Engineering an antibody Fv against a gamma-butyrobetaine hydroxylase-like domain

A surface that mixes aromatic rings, exposed backbone and charges of both signs posed a chemical problem: a binder had to cover the nonpolar groups without leaving the polar ones unpartnered. The target was a bacterial gamma-butyrobetaine hydroxylase-like N-terminal domain-containing protein, and the binder was an antibody Fv. None of these binders was made or assayed; all structures and binding effects were computed.

Target sequence: MNKIKKIDIMPSGLVFLWEDKSDTFVEFKKLRDICPCAYCAGETDVFGNVYIGDGIKKSKLAYEINKIELVGHYAIQIFWKDNHSSGIYTFKLLKSLN

Starting Fv: VH: QVQLVESGGGVVQPGRSLRLSCAASGFTFRNYVMHWVRQAPGKGLEWVAVIAGKEGVTYYADSVKGRFTISRDNSKNTLYLQMNSLRAEDTAVYYCARVGTRGGRVLNALDIWGQGTMVTVSS VL: DIQMTQSPSTLSASVGDRVTITCRASQSVGNLLAWYQQKPGKAPKLLIYKATNLHSGVPLRFSGSGSGTEFTLTISSLQPDDFATYYCQQSYDLETFGQGTKVEIK

In silico complex, binder last:
Amino acid sequence: MNKIKKIDIMPSGLVFLWEDKSDTFVEFKKLRDICPCAYCAGETDVFGNVYIGDGIKKSKLAYEINKIELVGHYAIQIFWKDNHSSGIYTFKLLKSLN
Amino acid sequence: QVQLVESGGGVVQPGRSLRLSCAASGFTFRNYVMHWVRQAPGKGLEWVAVIAGKEGVTYYADSVKGRFTISRDNSKNTLYLQMNSLRAEDTAVYYCARVGTRGGRVLNALDIWGQGTMVTVSS
Amino acid sequence: DIQMTQSPSTLSASVGDRVTITCRASQSVGNLLAWYQQKPGKAPKLLIYKATNLHSGVPLRFSGSGSGTEFTLTISSLQPDDFATYYCQQSYDLETFGQGTKVEIK
């Protein structure tokens, strides 16, 4: 189980400290770019075009966070300053980003 | 409007398999963490399984691990519970439930439940 | 595995009584604790999430308190609609329900 011990907010990203004493650092840009929500995941049409629902260009605020909150024992929710928060980031996903 | 409806319950012999379905409507199903919870006749609630995240991360109660599989098909707005090697102690009403949100924030609690479907395992 | 122990198992009370139900965790669960109400033949209904937050549509006579290992659900003045079974649930490490507290009419 990918059990979280601690999450530290750094100027450019988040540090995840796991119960197995390993850590993972993920920059805010990376976290935003991989947002797993239905809107951000986009859809591919039959011609291979991918729609990204939150537009072509994001503001600077899209890469700054207000807060993070735990989702049960298995994930976090990130609240971005552009008011996007629908992504549920599992600890499995986060640990895979080493 | 927000609704979960279970189906697939019935009477089966020990050792057999059964697949439960949970049809979701009225919300963006793929954004929600989903659970199965069961209740044996006259007994309390027992958590069974959870499925979370885009990659479908799953966790199970020890009593069902290795025998039950939670899964979902987001294109059909449907949650599943595959139950293999059924035992008499699996006899219960099975509920699907979703982890709620309010103002975009996850509640860490089950805000919408289905009506349940009865599974009876007897020889 | 985190065990959740509710007390009492059964409680007899009259309309108007203040009712207190306790839920104890075998180890800290922070505030990841919910309370549910269930009536016979019905699915459970969420009352309290994150230990202290009243769910939408739940009467103000219900309140939750506690953190860590001890949690309390309080009904300030019991009403006829409140005779039911109540469950706590932790979501800190896997998921565990308490065994339930049945509130019966005296």

Numbering ran sequentially along each chain, not by an antibody scheme. Binder residues are marked heavy or light, and unmarked ones belong to the target. At the start, heavy V33, heavy V50, heavy A52 and heavy Y59 gathered around target Y74, while CDR-H3 lay against the target strands carrying V71, Q77 and F79. Each mutant was built from and compared with the reference, the best design up to that point.

1. The first mutant combined heavy V106P with light D93G/E95D, and predicted binding was reduced. In CDR-H3, heavy V106 had rested against target V71 and Q77 and hydrogen-bonded to Q77 through its backbone, whereas the CDR-L3 acids had only grazed the target. The mutant could not be placed reliably, so its contacts were unknown. Proline lacks an amide hydrogen and restricts the backbone, which made it a plausible cause, though it was not tested alone.

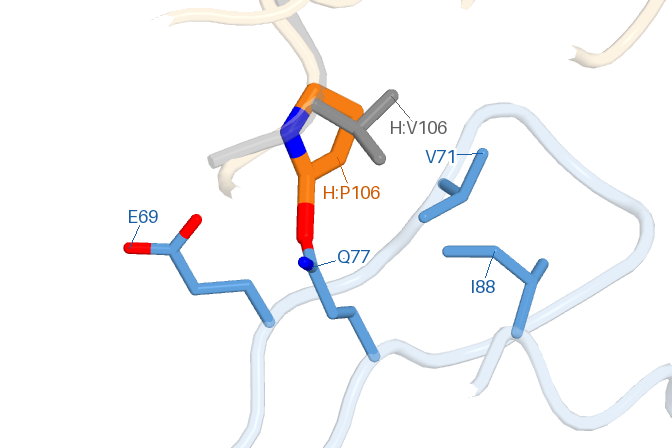
Heavy V106P near target E69, V71, Q77 and I88, with the old side chain gray, the new one orange and target residues blue. Only one of the repeated predictions is pictured each time, with dashes for its possible hydrogen bonds; the description keeps to bonds found in a majority of the models.

2. Heavy N108L, also in CDR-H3, scored below the reference. The asparagine had hydrogen-bonded to the backbone of target L70 and G72 while touching V71. No dependable complex emerged for the mutant. Leucine is similar in size but has no polar side-chain group, so the exposed target backbone probably lost a partner it needed.

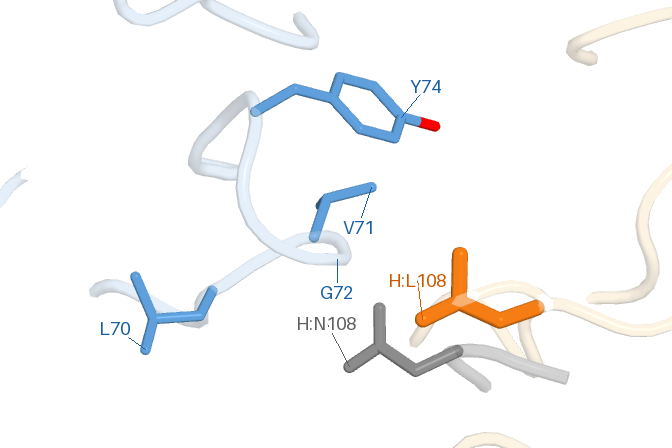
Heavy N108L beside target L70, V71, G72 and Y74.

3. With light D93G alone, predicted binding was improved, and this mutant became the reference. The CDR-L3 aspartate had only brushed target M1, K3 and H73, but the glycine made a backbone hydrogen bond to H73. Greater flexibility may have let the loop approach the histidine. Elsewhere, heavy E55 lost its packing against target T90. This useful swap had been masked by its companions in the first mutant.

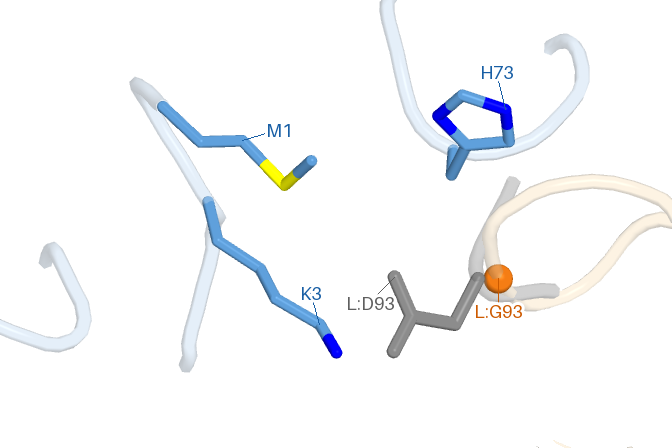
Light D93G with target M1, K3 and H73.

4. Heavy E55D left predicted binding essentially unchanged and was not kept. Either acid at this CDR-H2 position hydrogen-bonded to target T90. The glutamate had leaned on L93, whereas the shorter aspartate leaned on T90 and bonded to the L93 backbone, apparently an even trade.

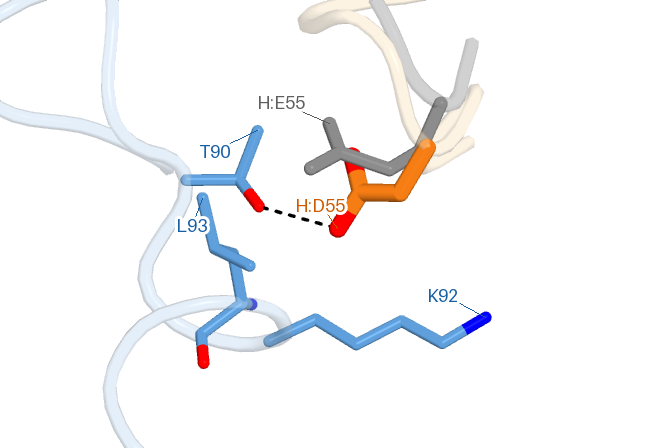
Heavy E55D with target T90, K92 and L93.

5. Light L32Q was predicted to bind better and became the new reference. In CDR-L1, the leucine had scarcely reached target G72; the glutamine hydrogen-bonded to its backbone. A backbone-to-backbone bond also appeared between light S91 and target H73, and heavy E55 regained its packing on T90. As at heavy 108, an amide seemed to suit this stretch of target backbone better than a hydrocarbon did.

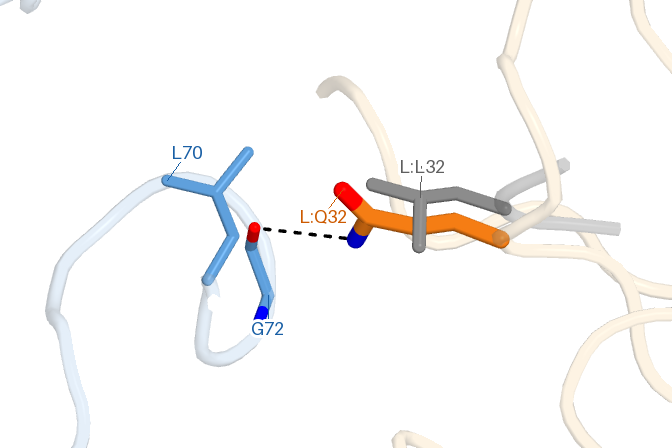
Light L32Q beside target L70 and G72.

6. Heavy E55D, tried on this new background, scored about level with the reference, which stayed. The aspartate preserved the hydrogen bond and packing with target T90 but lacked the bond that glutamate now made to the L93 backbone. Heavy R30 gained a salt bridge to target E43, while light S91 lost its bond to H73. These shifts may have offset one another.

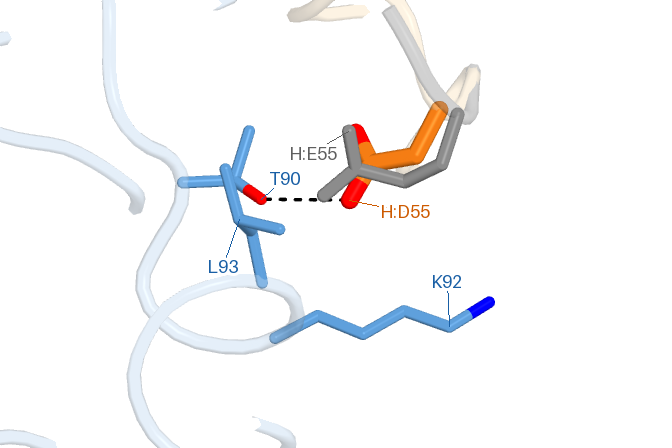
Heavy E55D near target T90, K92 and L93.

7. The double mutant heavy A52L/N108I was less likely to bind, by the model, and was dropped. Heavy L52 in CDR-H2 kept the contact with target Y74 and added T90. Heavy I108 touched V71 but could not reproduce the asparagine's bonds to the L70 and G72 backbone. Also lost were the packing of heavy V50 on Y74 and of heavy V57 on T90, and the backbone bond from heavy V106 to Q77. Loss of the amide fitted the second mutant's result, but crowding by the leucine could also have contributed.

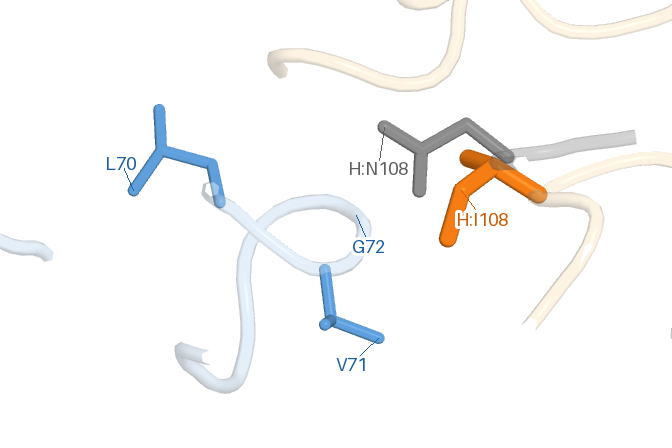
Heavy N108I beside target L70, V71 and G72.

8. Heavy K54R/R102E scored above the reference, and both swaps were carried forward. The CDR-H2 lysine had hardly met target P36, whereas the arginine lay against P36 and A41 and hydrogen-bonded to the backbone of A41 and G42. Heavy R30 also gained packing on target E43. Arginine's flat, donor-rich guanidinium group is well suited to backbone carbonyls. Heavy 102 in CDR-H3 made no lasting target contact in either form, but its charge reversal could have acted indirectly, so the credit could not be assigned.

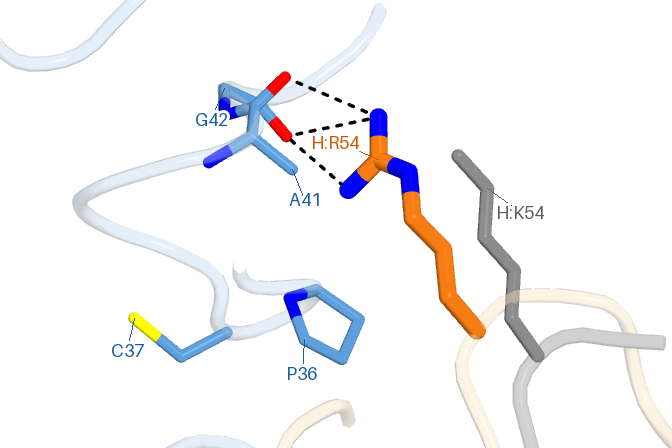
Heavy K54R with target P36, C37, A41 and G42.

9. Heavy A109G made no appreciable difference to predicted binding and was set aside. Neither residue at this CDR-H3 position engaged the target consistently. Heavy R54 lost its bond to the backbone of target G42, which suggested that this particular bond was dispensable.

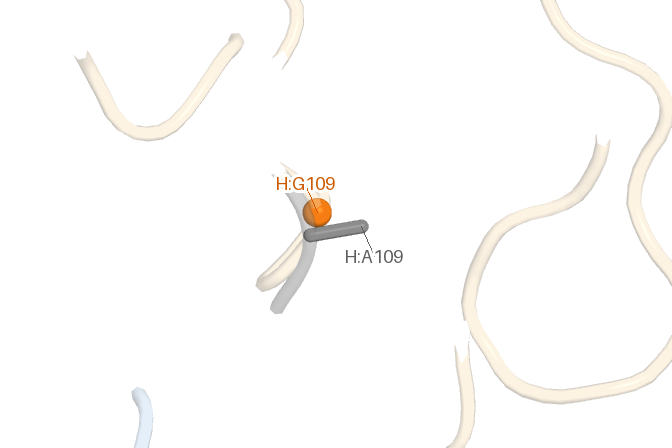
Heavy A109G, with no target residue close enough to be drawn.

10. Heavy V50F was predicted to bind far worse, and the valine stayed. In CDR-H2 it had sat against target Y74; the phenylalanine reached both H73 and Y74, and light Q32 gained packing on G72. CDR-H3, however, lost the packing of heavy R105 on E69 and of heavy V106 on Q77, along with the bond from heavy N108 to the L70 backbone. The large ring probably acted as a wedge, adding contact locally while loosening the neighboring loop.

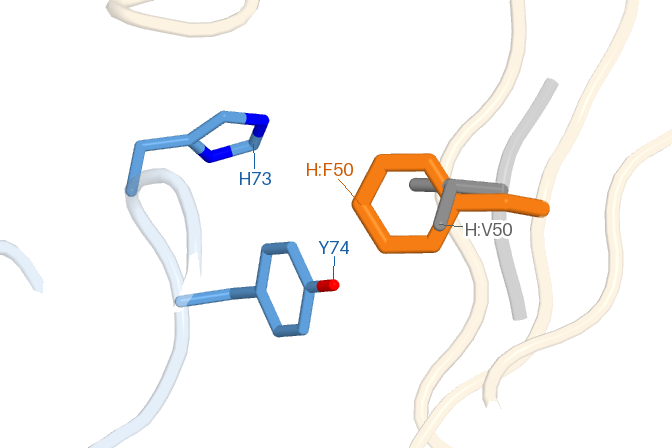
Heavy V50F beside target H73 and Y74.

11. Heavy T28D/G53D together with light G93L scored far below the reference and was discarded. Heavy 28 in CDR-H1 exchanged a glancing contact with target A38 for one with V46, heavy D53 in CDR-H2 pressed on T90, and light L93 only skimmed M1, K3 and H73. Hydrogen bonds appeared from heavy R30 to the T44 backbone, heavy R54 to the P36 backbone, and the light L94 backbone to H73. Yet heavy R30 no longer packed against E43, nor heavy R54 against P36 and A41. Replacing the glycines may have distorted their loops, although no single swap could be blamed.

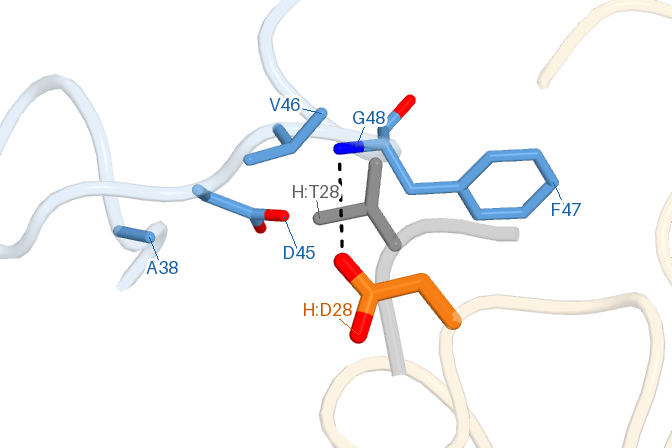
Heavy T28D with target A38, D45, V46, F47 and G48.

12. For heavy E55D/A109G, predicted binding was about the same, and the reference stood. Heavy D55 held on to target T90 but lost the bond to the L93 backbone, and heavy 109 still had no stable target contact. Swaps that had been neutral separately were also neutral together.

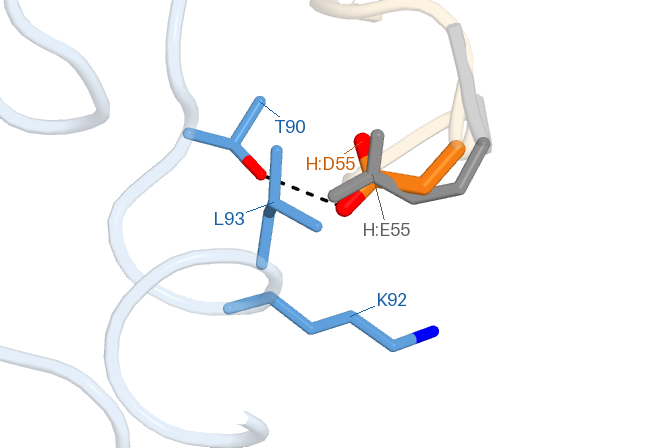
Heavy E55D alongside target T90, K92 and L93.

13. Heavy F29I/E55D/R105M improved predicted binding and became the reference. Heavy R105 in CDR-H3 had touched target F79 and E69 and formed a salt bridge with the latter, but it also sat near the positive K67. Methionine kept the F79 contact without that repulsion. Heavy D55 retained T90 while losing the L93 bond, and heavy 29 in CDR-H1 had no persistent target contact before or after. Heavy T28 gained contact with D45, and heavy R54 with C37 and the P36 backbone, while heavy R30 lost packing on A38 and E43 and heavy N31 lost its bond to A38. Both charge relief and a resettled CDR-H1 were plausible explanations, and neither was isolated.

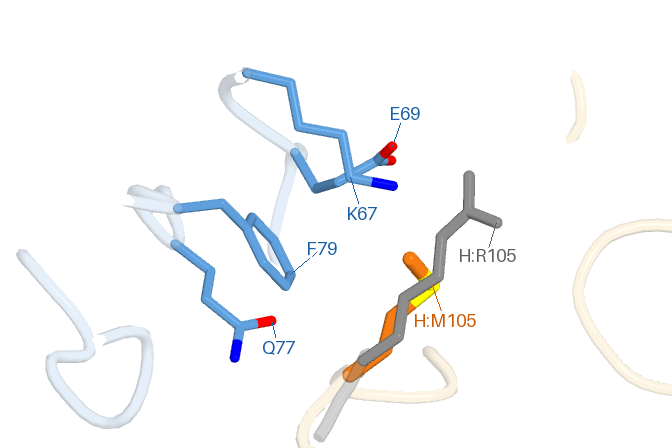
Heavy R105M with target K67, E69, Q77 and F79.

14. Predicted binding was reduced by heavy F27A/M105W, so neither swap was kept. The tryptophan spread beyond target F79 onto K67 and E69, and the salt bridge between light K50 and target E69 disappeared. Heavy 27 only grazed target F47 in either form. The bulky indole may have disrupted the ion pair, or removing the phenylalanine may have deprived CDR-H1 of internal support.

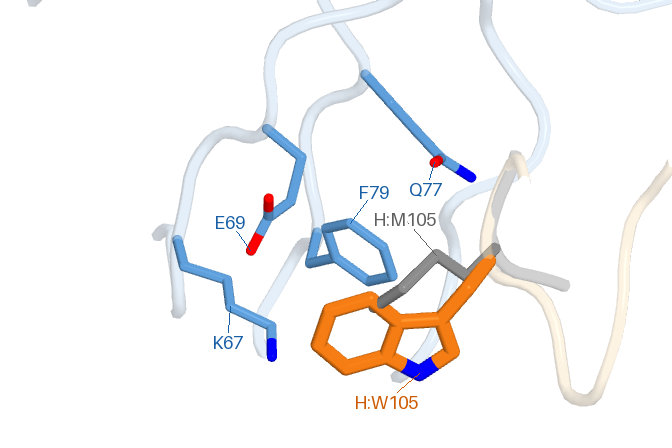
Heavy M105W with target K67, E69, Q77 and F79.

15. Heavy G26N/D55E scored on a par with the reference and was not adopted. Heavy 26 in CDR-H1 lost only a faint contact with target F47. The restored glutamate bonded to and packed against T90 as the aspartate had, again indicating that either length of acid would serve.

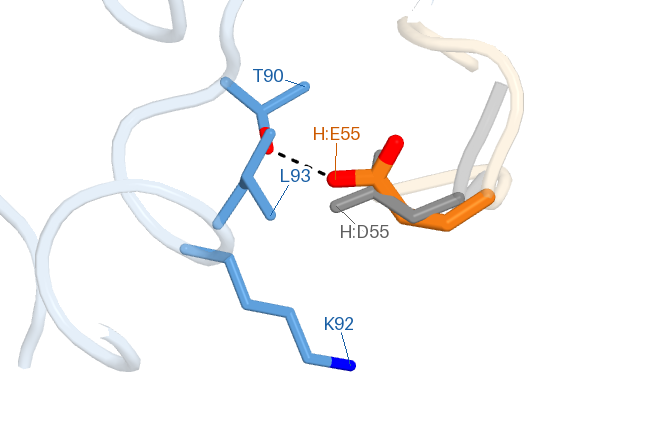
Heavy D55E with target T90, K92 and L93.

16. Heavy N31F was about as likely to bind as the reference, by the model, and was not kept. The CDR-H1 asparagine had been in marginal contact with target A38 and Y51. The phenylalanine settled against both and against D45, while heavy R54 lost its packing on C37. Covering more surface brought no predicted gain, and the contacts did not clearly show why.

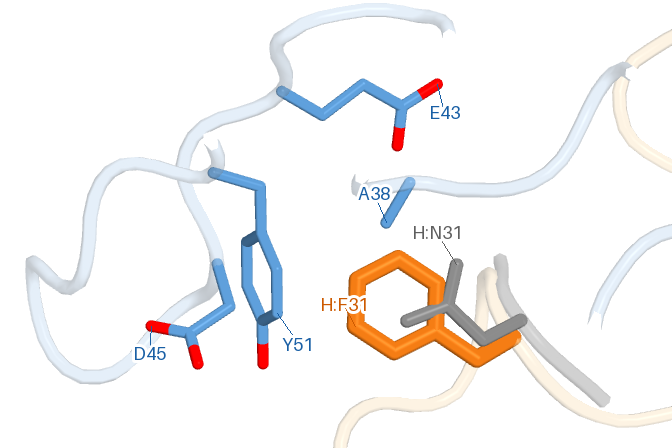
Heavy N31F with target A38, E43, D45 and Y51.

The best design overall was the thirteenth mutant, which carried heavy F29I/K54R/E55D/R102E/R105M and light L32Q/D93G. It was predicted to bind far better than the starting Fv, and its interface was modelled with confidence.

Final Fv: VH: QVQLVESGGGVVQPGRSLRLSCAASGFTIRNYVMHWVRQAPGKGLEWVAVIAGRDGVTYYADSVKGRFTISRDNSKNTLYLQMNSLRAEDTAVYYCARVGTEGGMVLNALDIWGQGTMVTVSS VL: DIQMTQSPSTLSASVGDRVTITCRASQSVGNQLAWYQQKPGKAPKLLIYKATNLHSGVPLRFSGSGSGTEFTLTISSLQPDDFATYYCQQSYGLETFGQGTKVEIK

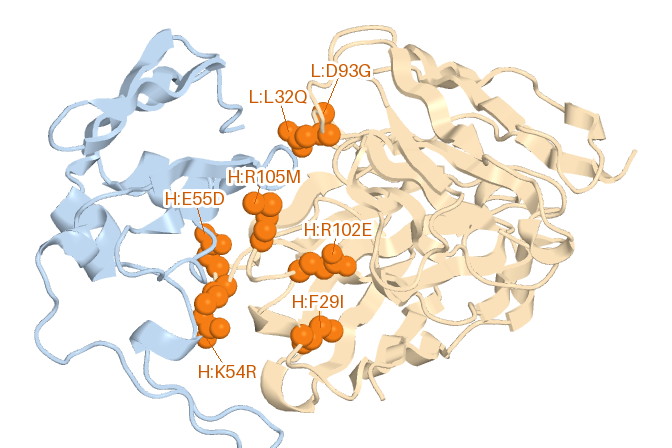
The whole final complex, with the target pale blue, the binder pale orange and the side chains that differ from the start as orange spheres.

The predictions favored a binder that cradled target Y74 with compact nonpolar side chains at heavy 33, 50 and 52, flanked by heavy Y59. They favored amides at heavy 108 and light 32 to pair with the target backbone around L70 and G72, and glycine at light 93 near H73. In CDR-H3, the backbone of heavy G104 and heavy V106 bonded to target Q77, and an uncharged methionine at heavy 105 covered F79 while light K50 paired with E69. The best design also placed arginine at heavy 54 against target P36 through A38, where it joined heavy R30 in pairing with E43. Either acid at heavy 55 served for T90.

The predictions disfavored a large ring at heavy 50 and hydrophobic replacements for heavy N108. Proline at heavy 106, leucine at heavy 52 or light 93, aspartate at heavy 28 or 53, alanine at heavy 27 and tryptophan at heavy 105 were suspect, though seen only in combinations. Across this site, pairing polar groups with the target's backbone did more for predicted binding than adding nonpolar bulk.